The target is L-rhamnose 1-epimerase, an enzyme that interconverts the anomers of L-rhamnose. The site is a mostly helical surface, with adjoining loops, that presents both nonpolar and charged side chains.

Target sequence: MQRIAQVARLLPELREQYLALHSEVWPGVESTLRAAHIRNYSIFLHGDMLFAYYEYHGQDFAADLDTIKDDPETQRWWTFTDPCQVPWPDSATGSRWADLPEIWHLGDDPSPTAEES

The binder is an antibody Fv with this starting sequence: VH: EVQLVQSGAEVKKPGESLKISCKGSGYTKTFIMIGWVRQMPGKGLEWMGLIFILHSDTEYSPSFQGQVTISADKSITTAYLQWSSLKASDTAMYYCARFAGLPILAMDSWGQGTLVTVSS VL: DIVMTQTPLSSPVTLGQPASISCRSSQSLQLSNGKNFLSWLQQRPGQPPRLLIYEASNRYSGVPDRFSGSGAGTDFTLKISRVEAEDVGVYYCMQDLVLPYTFGGGTKVEIK

Modelled complex:
Amino acid sequence: MQRIAQVARLLPELREQYLALHSEVWPGVESTLRAAHIRNYSIFLHGDMLFAYYEYHGQDFAADLDTIKDDPETQRWWTFTDPCQVPWPDSATGSRWADLPEIWHLGDDPSPTAEES
Amino acid sequence: EVQLVQSGAEVKKPGESLKISCKGSGYTKTFIMIGWVRQMPGKGLEWMGLIFILHSDTEYSPSFQGQVTISADKSITTAYLQWSSLKASDTAMYYCARFAGLPILAMDSWGQGTLVTVSS
Amino acid sequence: DIVMTQTPLSSPVTLGQPASISCRSSQSLQLSNGKNFLSWLQQRPGQPPRLLIYEASNRYSGVPDRFSGSGAGTDFTLKISRVEAEDVGVYYCMQDLVLPYTFGGGTKVEIK
């Protein structure tokens, strides 16, 4: 399982459209994400900052990302969401979403059956 | 009311360059995605490609990739279609069209067209 | 590329009579929620195209109710219940689900 955190900038001119789109995400987009083994996907907004977090539970992340890119419903969805999003300053070229390094993680509780130490 | 106003008709010779424009009005707060469509004389409509004006991302039909350049100037809400070297087979009517924002996800506004004539 | 096939190529119609135009796509245009990314455009003589129907069946603002769209998946129909003189022109179906977007070959409606 991999944890992914990303940031992008929301264009102020298109804020209302972006929020309206995400008030009812298309079911085929959601099912495509689930089929690609993506879980716990959230997008948060602060000012113009979009912060996304999700977890990947699959075996081959690159291959699963390609299946998302090939989905026609997801491609159509992106034609409406991509115009609203721009790369965060200093992000890598060609990506609207910049990956954020994980600097700390609190793991799960010890096994429920584990004895107290 | 959204309007798309295209530049005027052009008469050119093979080998010359050309840049035609599509200027929009009335959409400062909606997302702007402009498509270009070719109509050869007496023929149907052909999709050429699109541009997202606010960040200049483009998508081309495979048939037009490398044949034309689509660009934009967001400061004046204008999209452009450009040839570096015209051919006689480029003679056609060229339309721009806007994809509407929510709630209508379709091409709801069309420019008046720009007739390009290329002859020797 | 999704191939869009229109029939008939020409539809001469007596004023006041119905017209029906068929469009077929080489693959489904239907979203998982049942909506279809199929538009119908009208191009009157000497004019640019204009939107009539979006999402297969929704009339665009200002389009008369004699125009109706139906169908799903790969088979779509535009109907004009009573053709008027102003309806003369060429009608195109268009898919905007998958880039490159593609058009049908057009159907010329004319008064006989």
């Amino acid at each position: 399982m991999q944890r992914i955190a990303q940031v992008a900038r929301l264009l102020p001119e298109l804020r209302e459209q972006y929020l309206a789109l995400h008030s009812e995400v298309w079911p085929g987009v959601e099912s495509t994400l689930r089929a690609a083994h993506i879980r716990n996907y959230s997008i948060f907004l602060h000012g113009d900052m979009l912060f996304a977090y999700y977890e990947y539970h699959g075996q081959d992340f690159a291959a699963d990302l390609d299946t998302i890119k090939d989905d026609p419903e997801t491609q159509r969805w992106w034609t409406f969401t991509d115009p609203c999003q721009v790369p965060w300053p200093d992000s890598a070229t060609g990506s609207r979403w910049a990956d954020l390094p994980e600097i700390w993680h609190l793991g799960d509780d010890p096994s429920p059956t584990a004895e107290e130490s | 009311e959204v309007q798309l106003v295209q530049s005027g008709a052009e008469v050119k010779k093979p080998g010359e360059s050309l840049k035609i424009s599509c200027k929009g009005s009335g959409y400062t707060k909606t997302f702007i995605m402009i498509g270009w469509v070719r109509q050869m004389p007496g023929k149907g409509l052909e999709w050429m490609g699109l541009i997202f004006i606010l960040h200049s991302d483009t998508e081309y039909s495979p048939s037009f990739q490398g044949q034309v350049t689509i660009s934009a100037d967001k400061s004046i809400t204008t999209a452009y279609l450009q040839w570096s070297s015209l051919k006689a087979s480029d003679t056609a009517m060229y339309y721009c069209a806007r994809f509407a924002g929510l709630p209508i996800l379709a091409m709801d506004s069309w420019g008046q067209g720009t007739l390009v004539t290329v002859s020797s | 590329d999704i191939v869009m096939t229109q029939t008939p190529l020409s539809s001469p119609v007596t004023l006041g009579q119905p017209a029906s135009i068929s469009c077929r796509s080489s693959q489904s245009l239907q979203l998982s929620n049942g909506k279809n990314f199929l538009s119908w455009l009208q191009q009157r003589p000497g004019q640019p195209p204009r939107l009539l129907i979006y999402e297969a069946s929704n009339r665009y603002s200002g389009v008369p109710d004699r125009f109706s769209g139906s169908g799903a998946g790969t088979d779509f129909t535009l109907k004009i219940s009573r053709v008027e003189a102003e309806d003369v022109g060429v009608y195109y179906c268009m898919q905007d689900l998958v880039l490159p977007y593609t058009f049908g070959g057009g159907t010329k409606v004319e008064i006989k």

Residues are numbered sequentially along each chain, not by an antibody scheme. Initially, the heavy chain lies against target Leu14, Phe80 and Pro83, while the light chain meets target Pro72, Glu73 and Arg76. All structures and effects described here come from computation rather than experiment.

## Mutant 1

Heavy-chain His55Gln is predicted to be neutral. The histidine rests against target Pro83 and hydrogen-bonds to target Arg96. Glutamine keeps the packing but bonds to the Pro83 backbone instead, apparently an even exchange. The starting design remains the parent.

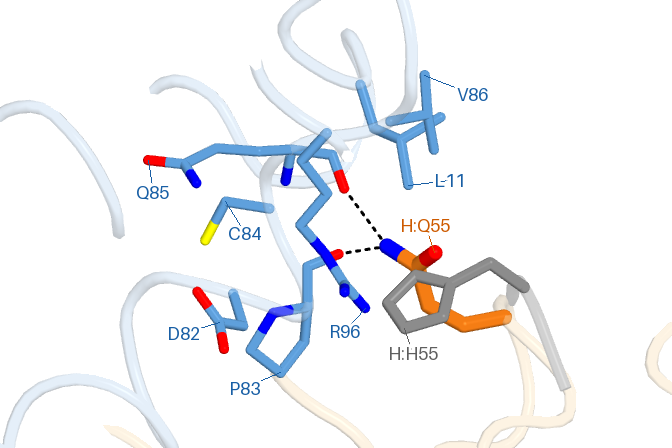
Heavy-chain His55Gln, with the old side chain in gray, the new in orange, and target residues including Pro83 and Arg96 in blue. Each close-up shows one of several predicted models, with close polar atoms joined by dashes; the description keeps to bonds found in a majority of the models.

## Mutant 2

Heavy-chain Lys29Glu is predicted to improve binding and is carried forward. Lysine only grazes target Glu13 and Leu14, and glutamate has no stable contact, so the benefit is probably indirect. Heavy-chain Thr30 and His55 gain hydrogen bonds to the target backbone at Glu13 and Pro83, respectively, although the histidine loses its bond to target Arg96.

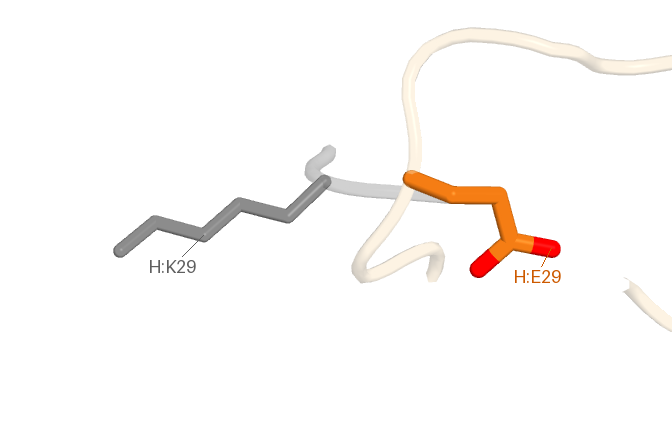
Heavy-chain Lys29Glu, with the earlier binder superimposed on the new pose.

## Mutant 3

With heavy-chain Phe31Ile, the antibody is less likely to bind, by the model. The phenyl ring lies against target Gln17, Phe80 and Pro83, whereas isoleucine makes no lasting contact, and the hydrogen bond from heavy-chain Thr30 also disappears. A shorter, branched side chain seems unable to span this patch. The parent is kept.

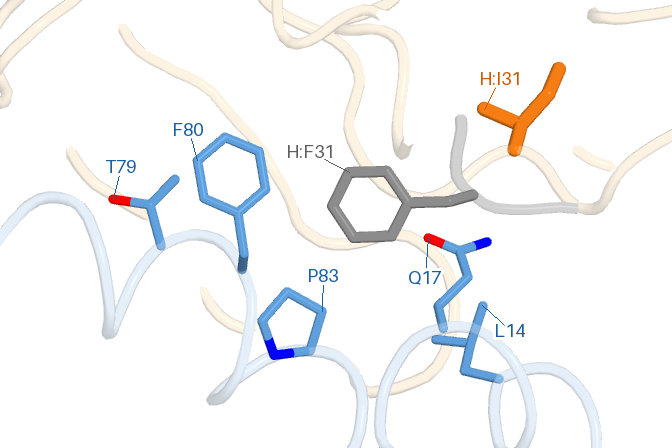
Heavy-chain Phe31Ile beside target Gln17, Phe80 and Pro83.

## Mutant 4

Heavy-chain Thr30Asp and Ile32Leu, with light-chain Val98Gln, are predicted to be strongly deleterious and are discarded. Heavy-chain position 30 loses its bond to the target Glu13 backbone, while position 32 has no stable contact before or after. The light-chain valine fits against target Pro72 and Gln75, which the more polar glutamine only brushes. Either loss could contribute.

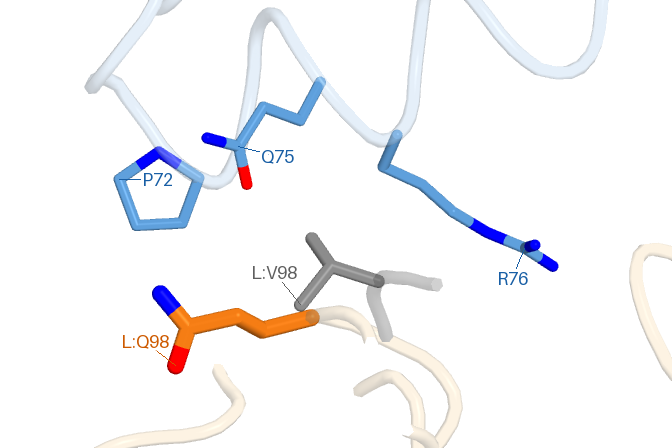
Light-chain Val98Gln with target Pro72, Gln75 and Arg76.

## Mutant 5

The mutant combining heavy-chain Phe52Val and Leu54Val with light-chain Leu97Asp is far inferior by the score. In the parent, which is retained, these residues respectively touch target Pro83, touch target Leu14 and form a backbone hydrogen bond to target Arg76. The mutant cannot be placed reliably, so a loss of nonpolar packing by the smaller valines is only a conjecture.

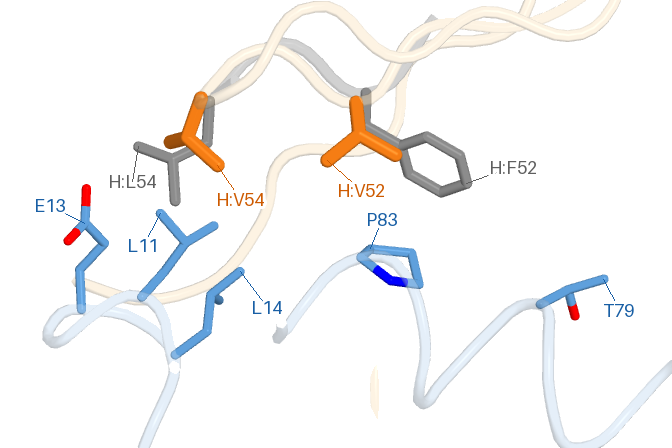
Heavy-chain Leu54Val and Phe52Val near target Leu14, Thr79 and Pro83.

## Mutant 6

Together, heavy-chain Ile32Leu and His55Asn and light-chain Val98Gln are predicted to weaken binding greatly, and none is kept. The parent's histidine contacts target Leu11 and Pro83, and its valine target Pro72 and Gln75, but the new contacts are too uncertain to interpret. Two changes recur from mutant 4, which casts suspicion on them without isolating either.

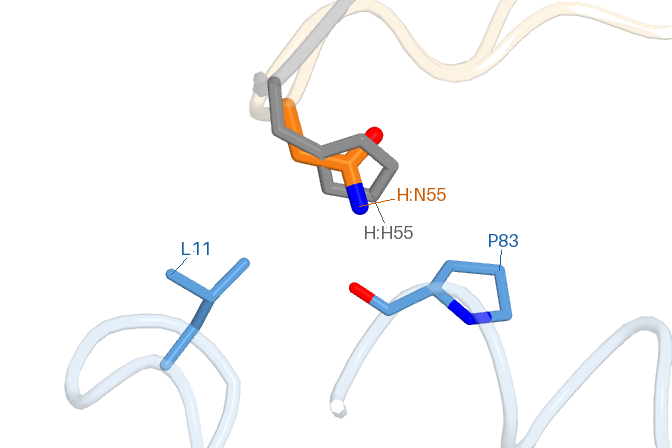
Heavy-chain His55Asn, overlaid on the parent's pose, with target Leu11 and Pro83.

## Mutant 7

Pairing heavy-chain His55Gln with Asp57Glu is predicted to strengthen binding, and this mutant becomes the parent. Glutamine preserves the packing with target Leu11 and Pro83 and the bond to the latter's backbone, while glutamate preserves the salt bridge to target Arg96. The contacts therefore do not explain the gain. Since His55Gln alone is neutral in the starting design, the longer acid may reach the arginine more comfortably, but it is not tested separately.

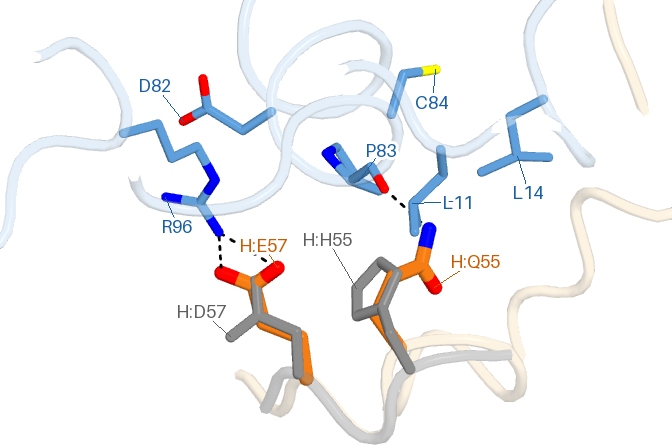
Heavy-chain His55Gln and Asp57Glu with target Leu11, Pro83 and Arg96.

## Mutant 8

Heavy-chain Ile32Ala and Leu105Gly are predicted to impair binding, leaving the parent in place. The leucine's packing against target Arg76 and Phe80 gives way to a hydrogen bond from the glycine backbone to Arg76, and the alanine newly touches target Pro83. The antibody also shifts, and heavy-chain Phe31 loses target Leu14 and Gln17. These losses may outweigh the new contacts.

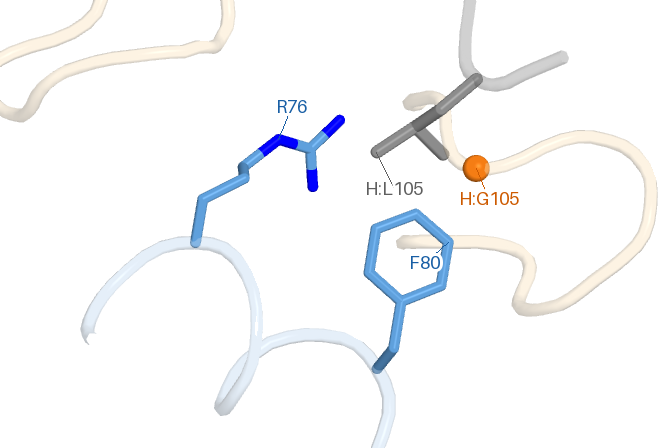
Heavy-chain Leu105Gly beside target Arg76 and Phe80.

## Mutant 9

With heavy-chain Gly101Met and Leu105Gly and light-chain Phe37Gln, the antibody is more likely to bind, by the model. All three changes pass into the parent. Methionine reaches target Phe80 from a position that had no stable contact, the new glycine only skims target Arg76, and glutamine lies against that arginine as the phenylalanine did.

Heavy-chain Met33 and Phe99 also come to touch target Phe80, while heavy-chain Leu102 withdraws from it. This repacking may compensate for the side chain removed at position 105, although no single change can be credited.

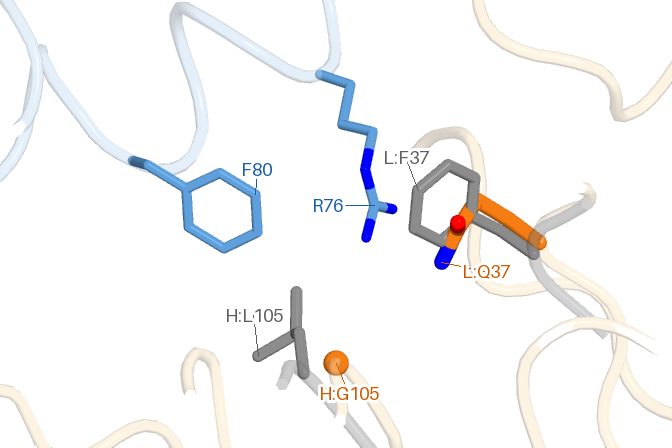
Heavy-chain Leu105Gly and light-chain Phe37Gln with target Arg76 and Phe80.

## Mutant 10

Heavy-chain Met33Leu, Phe52Leu and Phe99Leu are predicted to impair binding severely and are dropped. In the parent, heavy-chain Met33 and Phe99 contact target Phe80, and heavy-chain Phe52 covers target Thr79 and Pro83. No dependable arrangement emerges for the mutant. Because leucine is also nonpolar, the result suggests that shape matters as well as hydrophobicity.

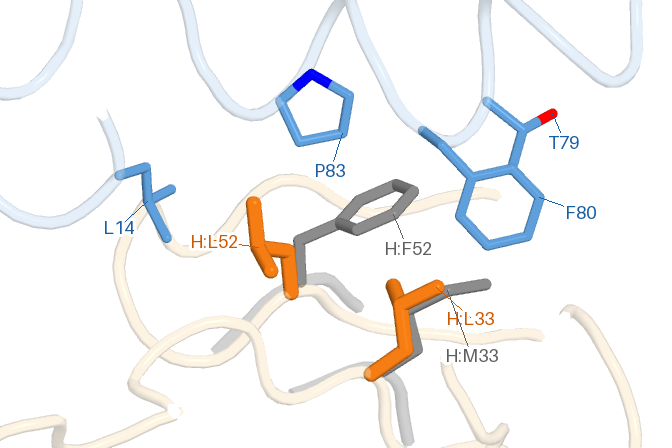
Heavy-chain Phe52Leu and Met33Leu near target Thr79, Phe80 and Pro83.

## Mutant 11

Light-chain Leu31Ile and Val98Ile give a mutant that is inferior by the score, so the parent stands. Position 31 keeps target Glu73 but loses Arg76, and position 98 keeps target Pro72 but loses Gln75. Both changes are conservative, yet altered branching or added bulk may fit this helix less closely.

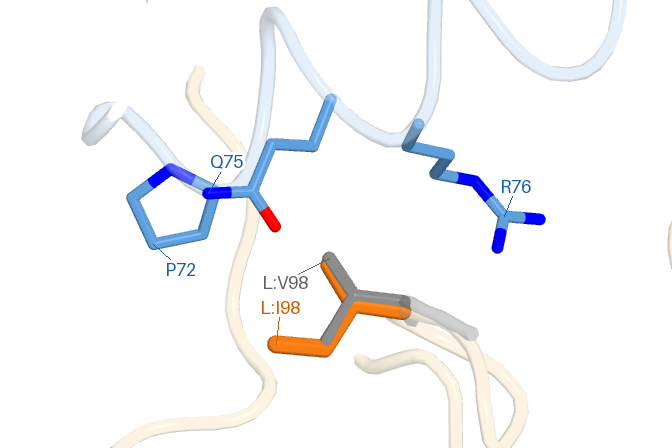
Light-chain Val98Ile with target Pro72, Gln75 and Arg76.

## Mutant 12

Heavy-chain Thr28Ile with light-chain Leu31Ile is predicted to be highly deleterious and is not retained. Heavy-chain position 28 has no persistent contact in either form. The light-chain isoleucine again keeps target Glu73 and loses Arg76, now also touching target Trp26. Elsewhere, heavy-chain Thr30 loses its hydrogen bond and heavy-chain Phe31 parts from target Leu14 and Gln17, suggesting a wider disturbance.

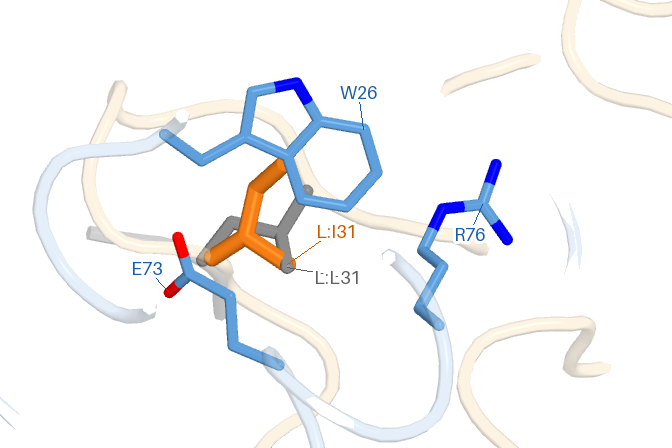
Light-chain Leu31Ile among target Trp26, Glu73 and Arg76.

## Mutant 13

Heavy-chain Met33Leu and Phe99Leu, with light-chain Val98Ile, make the antibody much less likely to bind, by the model. Leucine still reaches target Phe80 from position 33 but not from 99, and the isoleucine again lacks the valine's contact with target Gln75. Light-chain Leu97 also loses its backbone bond to target Arg76. The cost may thus be spread over both chains, and the parent is unchanged.

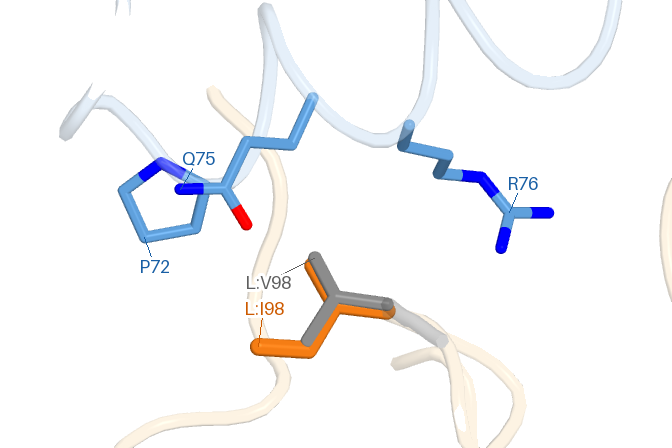
Light-chain Val98Ile beside target Pro72, Gln75 and Arg76.

## Mutant 14

Heavy-chain Phe31Arg and Phe52Asp are predicted to weaken binding sharply and are set aside. Arginine stays against target Phe80 and Pro83 and bonds to the target backbone at Thr79 and Phe80, but gives up the ring's contacts with target Leu14 and Gln17. Aspartate loses target Thr79 and scarcely reaches Pro83. The new hydrogen bonds apparently cannot offset replacing aromatic packing with charges on a largely nonpolar surface.

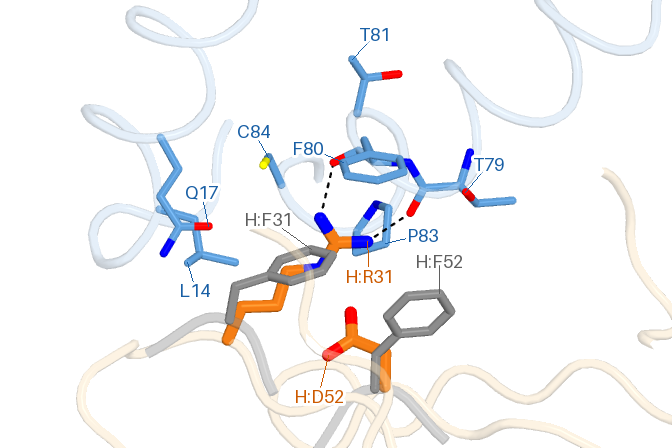
Heavy-chain Phe31Arg and Phe52Asp with target Leu14, Gln17, Thr79, Phe80 and Pro83.

## Mutant 15

The mutant carrying heavy-chain Phe31Leu and Phe52Asn is far inferior by the score and does not replace the parent. Leucine holds none of the ring's contacts with target Leu14, Gln17, Phe80 and Pro83, and asparagine only grazes Pro83. Neither residue is charged, so lost aromatic packing is a plausible explanation shared with mutant 14.

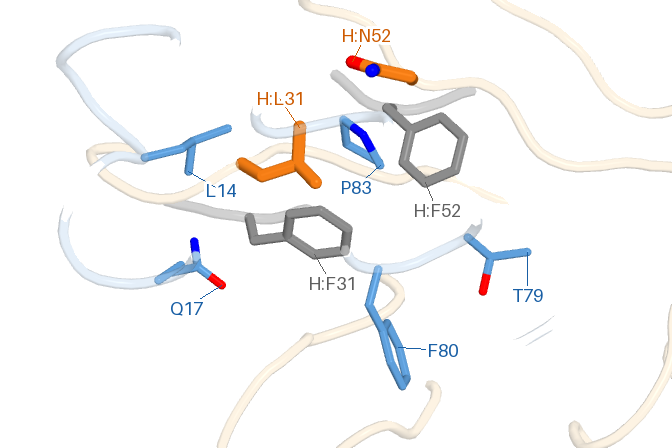
Heavy-chain Phe31Leu and Phe52Asn with target Leu14, Gln17, Thr79, Phe80 and Pro83.

## What the predictions favor

The best design is mutant 9, which is far superior to the start by the score and has a confidently modelled interface. It carries heavy-chain Lys29Glu, His55Gln, Asp57Glu, Gly101Met and Leu105Gly, and light-chain Phe37Gln.

Final sequence: VH: EVQLVQSGAEVKKPGESLKISCKGSGYTETFIMIGWVRQMPGKGLEWMGLIFILQSETEYSPSFQGQVTISADKSITTAYLQWSSLKASDTAMYYCARFAMLPIGAMDSWGQGTLVTVSS VL: DIVMTQTPLSSPVTLGQPASISCRSSQSLQLSNGKNQLSWLQQRPGQPPRLLIYEASNRYSGVPDRFSGSGAGTDFTLKISRVEAEDVGVYYCMQDLVLPYTFGGGTKVEIK

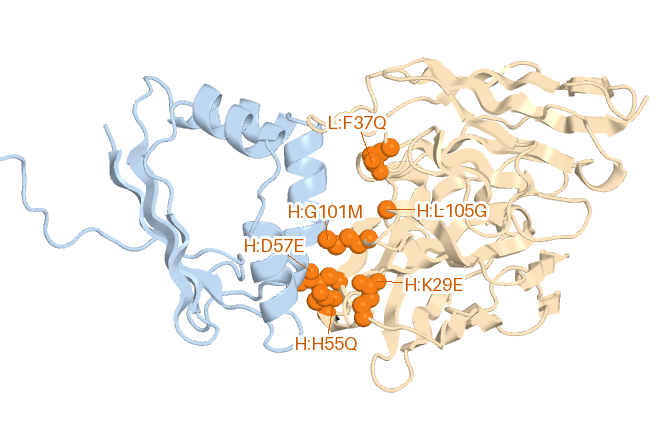
The final complex, with the target in pale blue, the binder in pale orange and the changed side chains as orange spheres.

The predictions favor a nonpolar core over target Phe80 and Pro83, built from phenylalanines at heavy-chain 31, 52 and 99 and methionines at 33 and 101. Of these, only Phe31 is tested by a single change. At the rim, they favor heavy-chain Thr30 and Gln55 bonding to the target backbone, heavy-chain Glu57 pairing with target Arg96, and glutamate over lysine at heavy-chain 29.

In the light chain, the favored arrangement has Asp96 forming a salt bridge with target Arg76 and Ser32 hydrogen-bonding to target Glu73, although neither is varied. Light-chain Leu31 and Val98 supply aliphatic packing alongside them.

The predictions disfavor mutants that trade the core rings for aliphatic or polar side chains, or that alter those two light-chain packing residues. Removing bulk, as at heavy-chain 105, is favored only in a combination where other side chains take over the packing against target Phe80.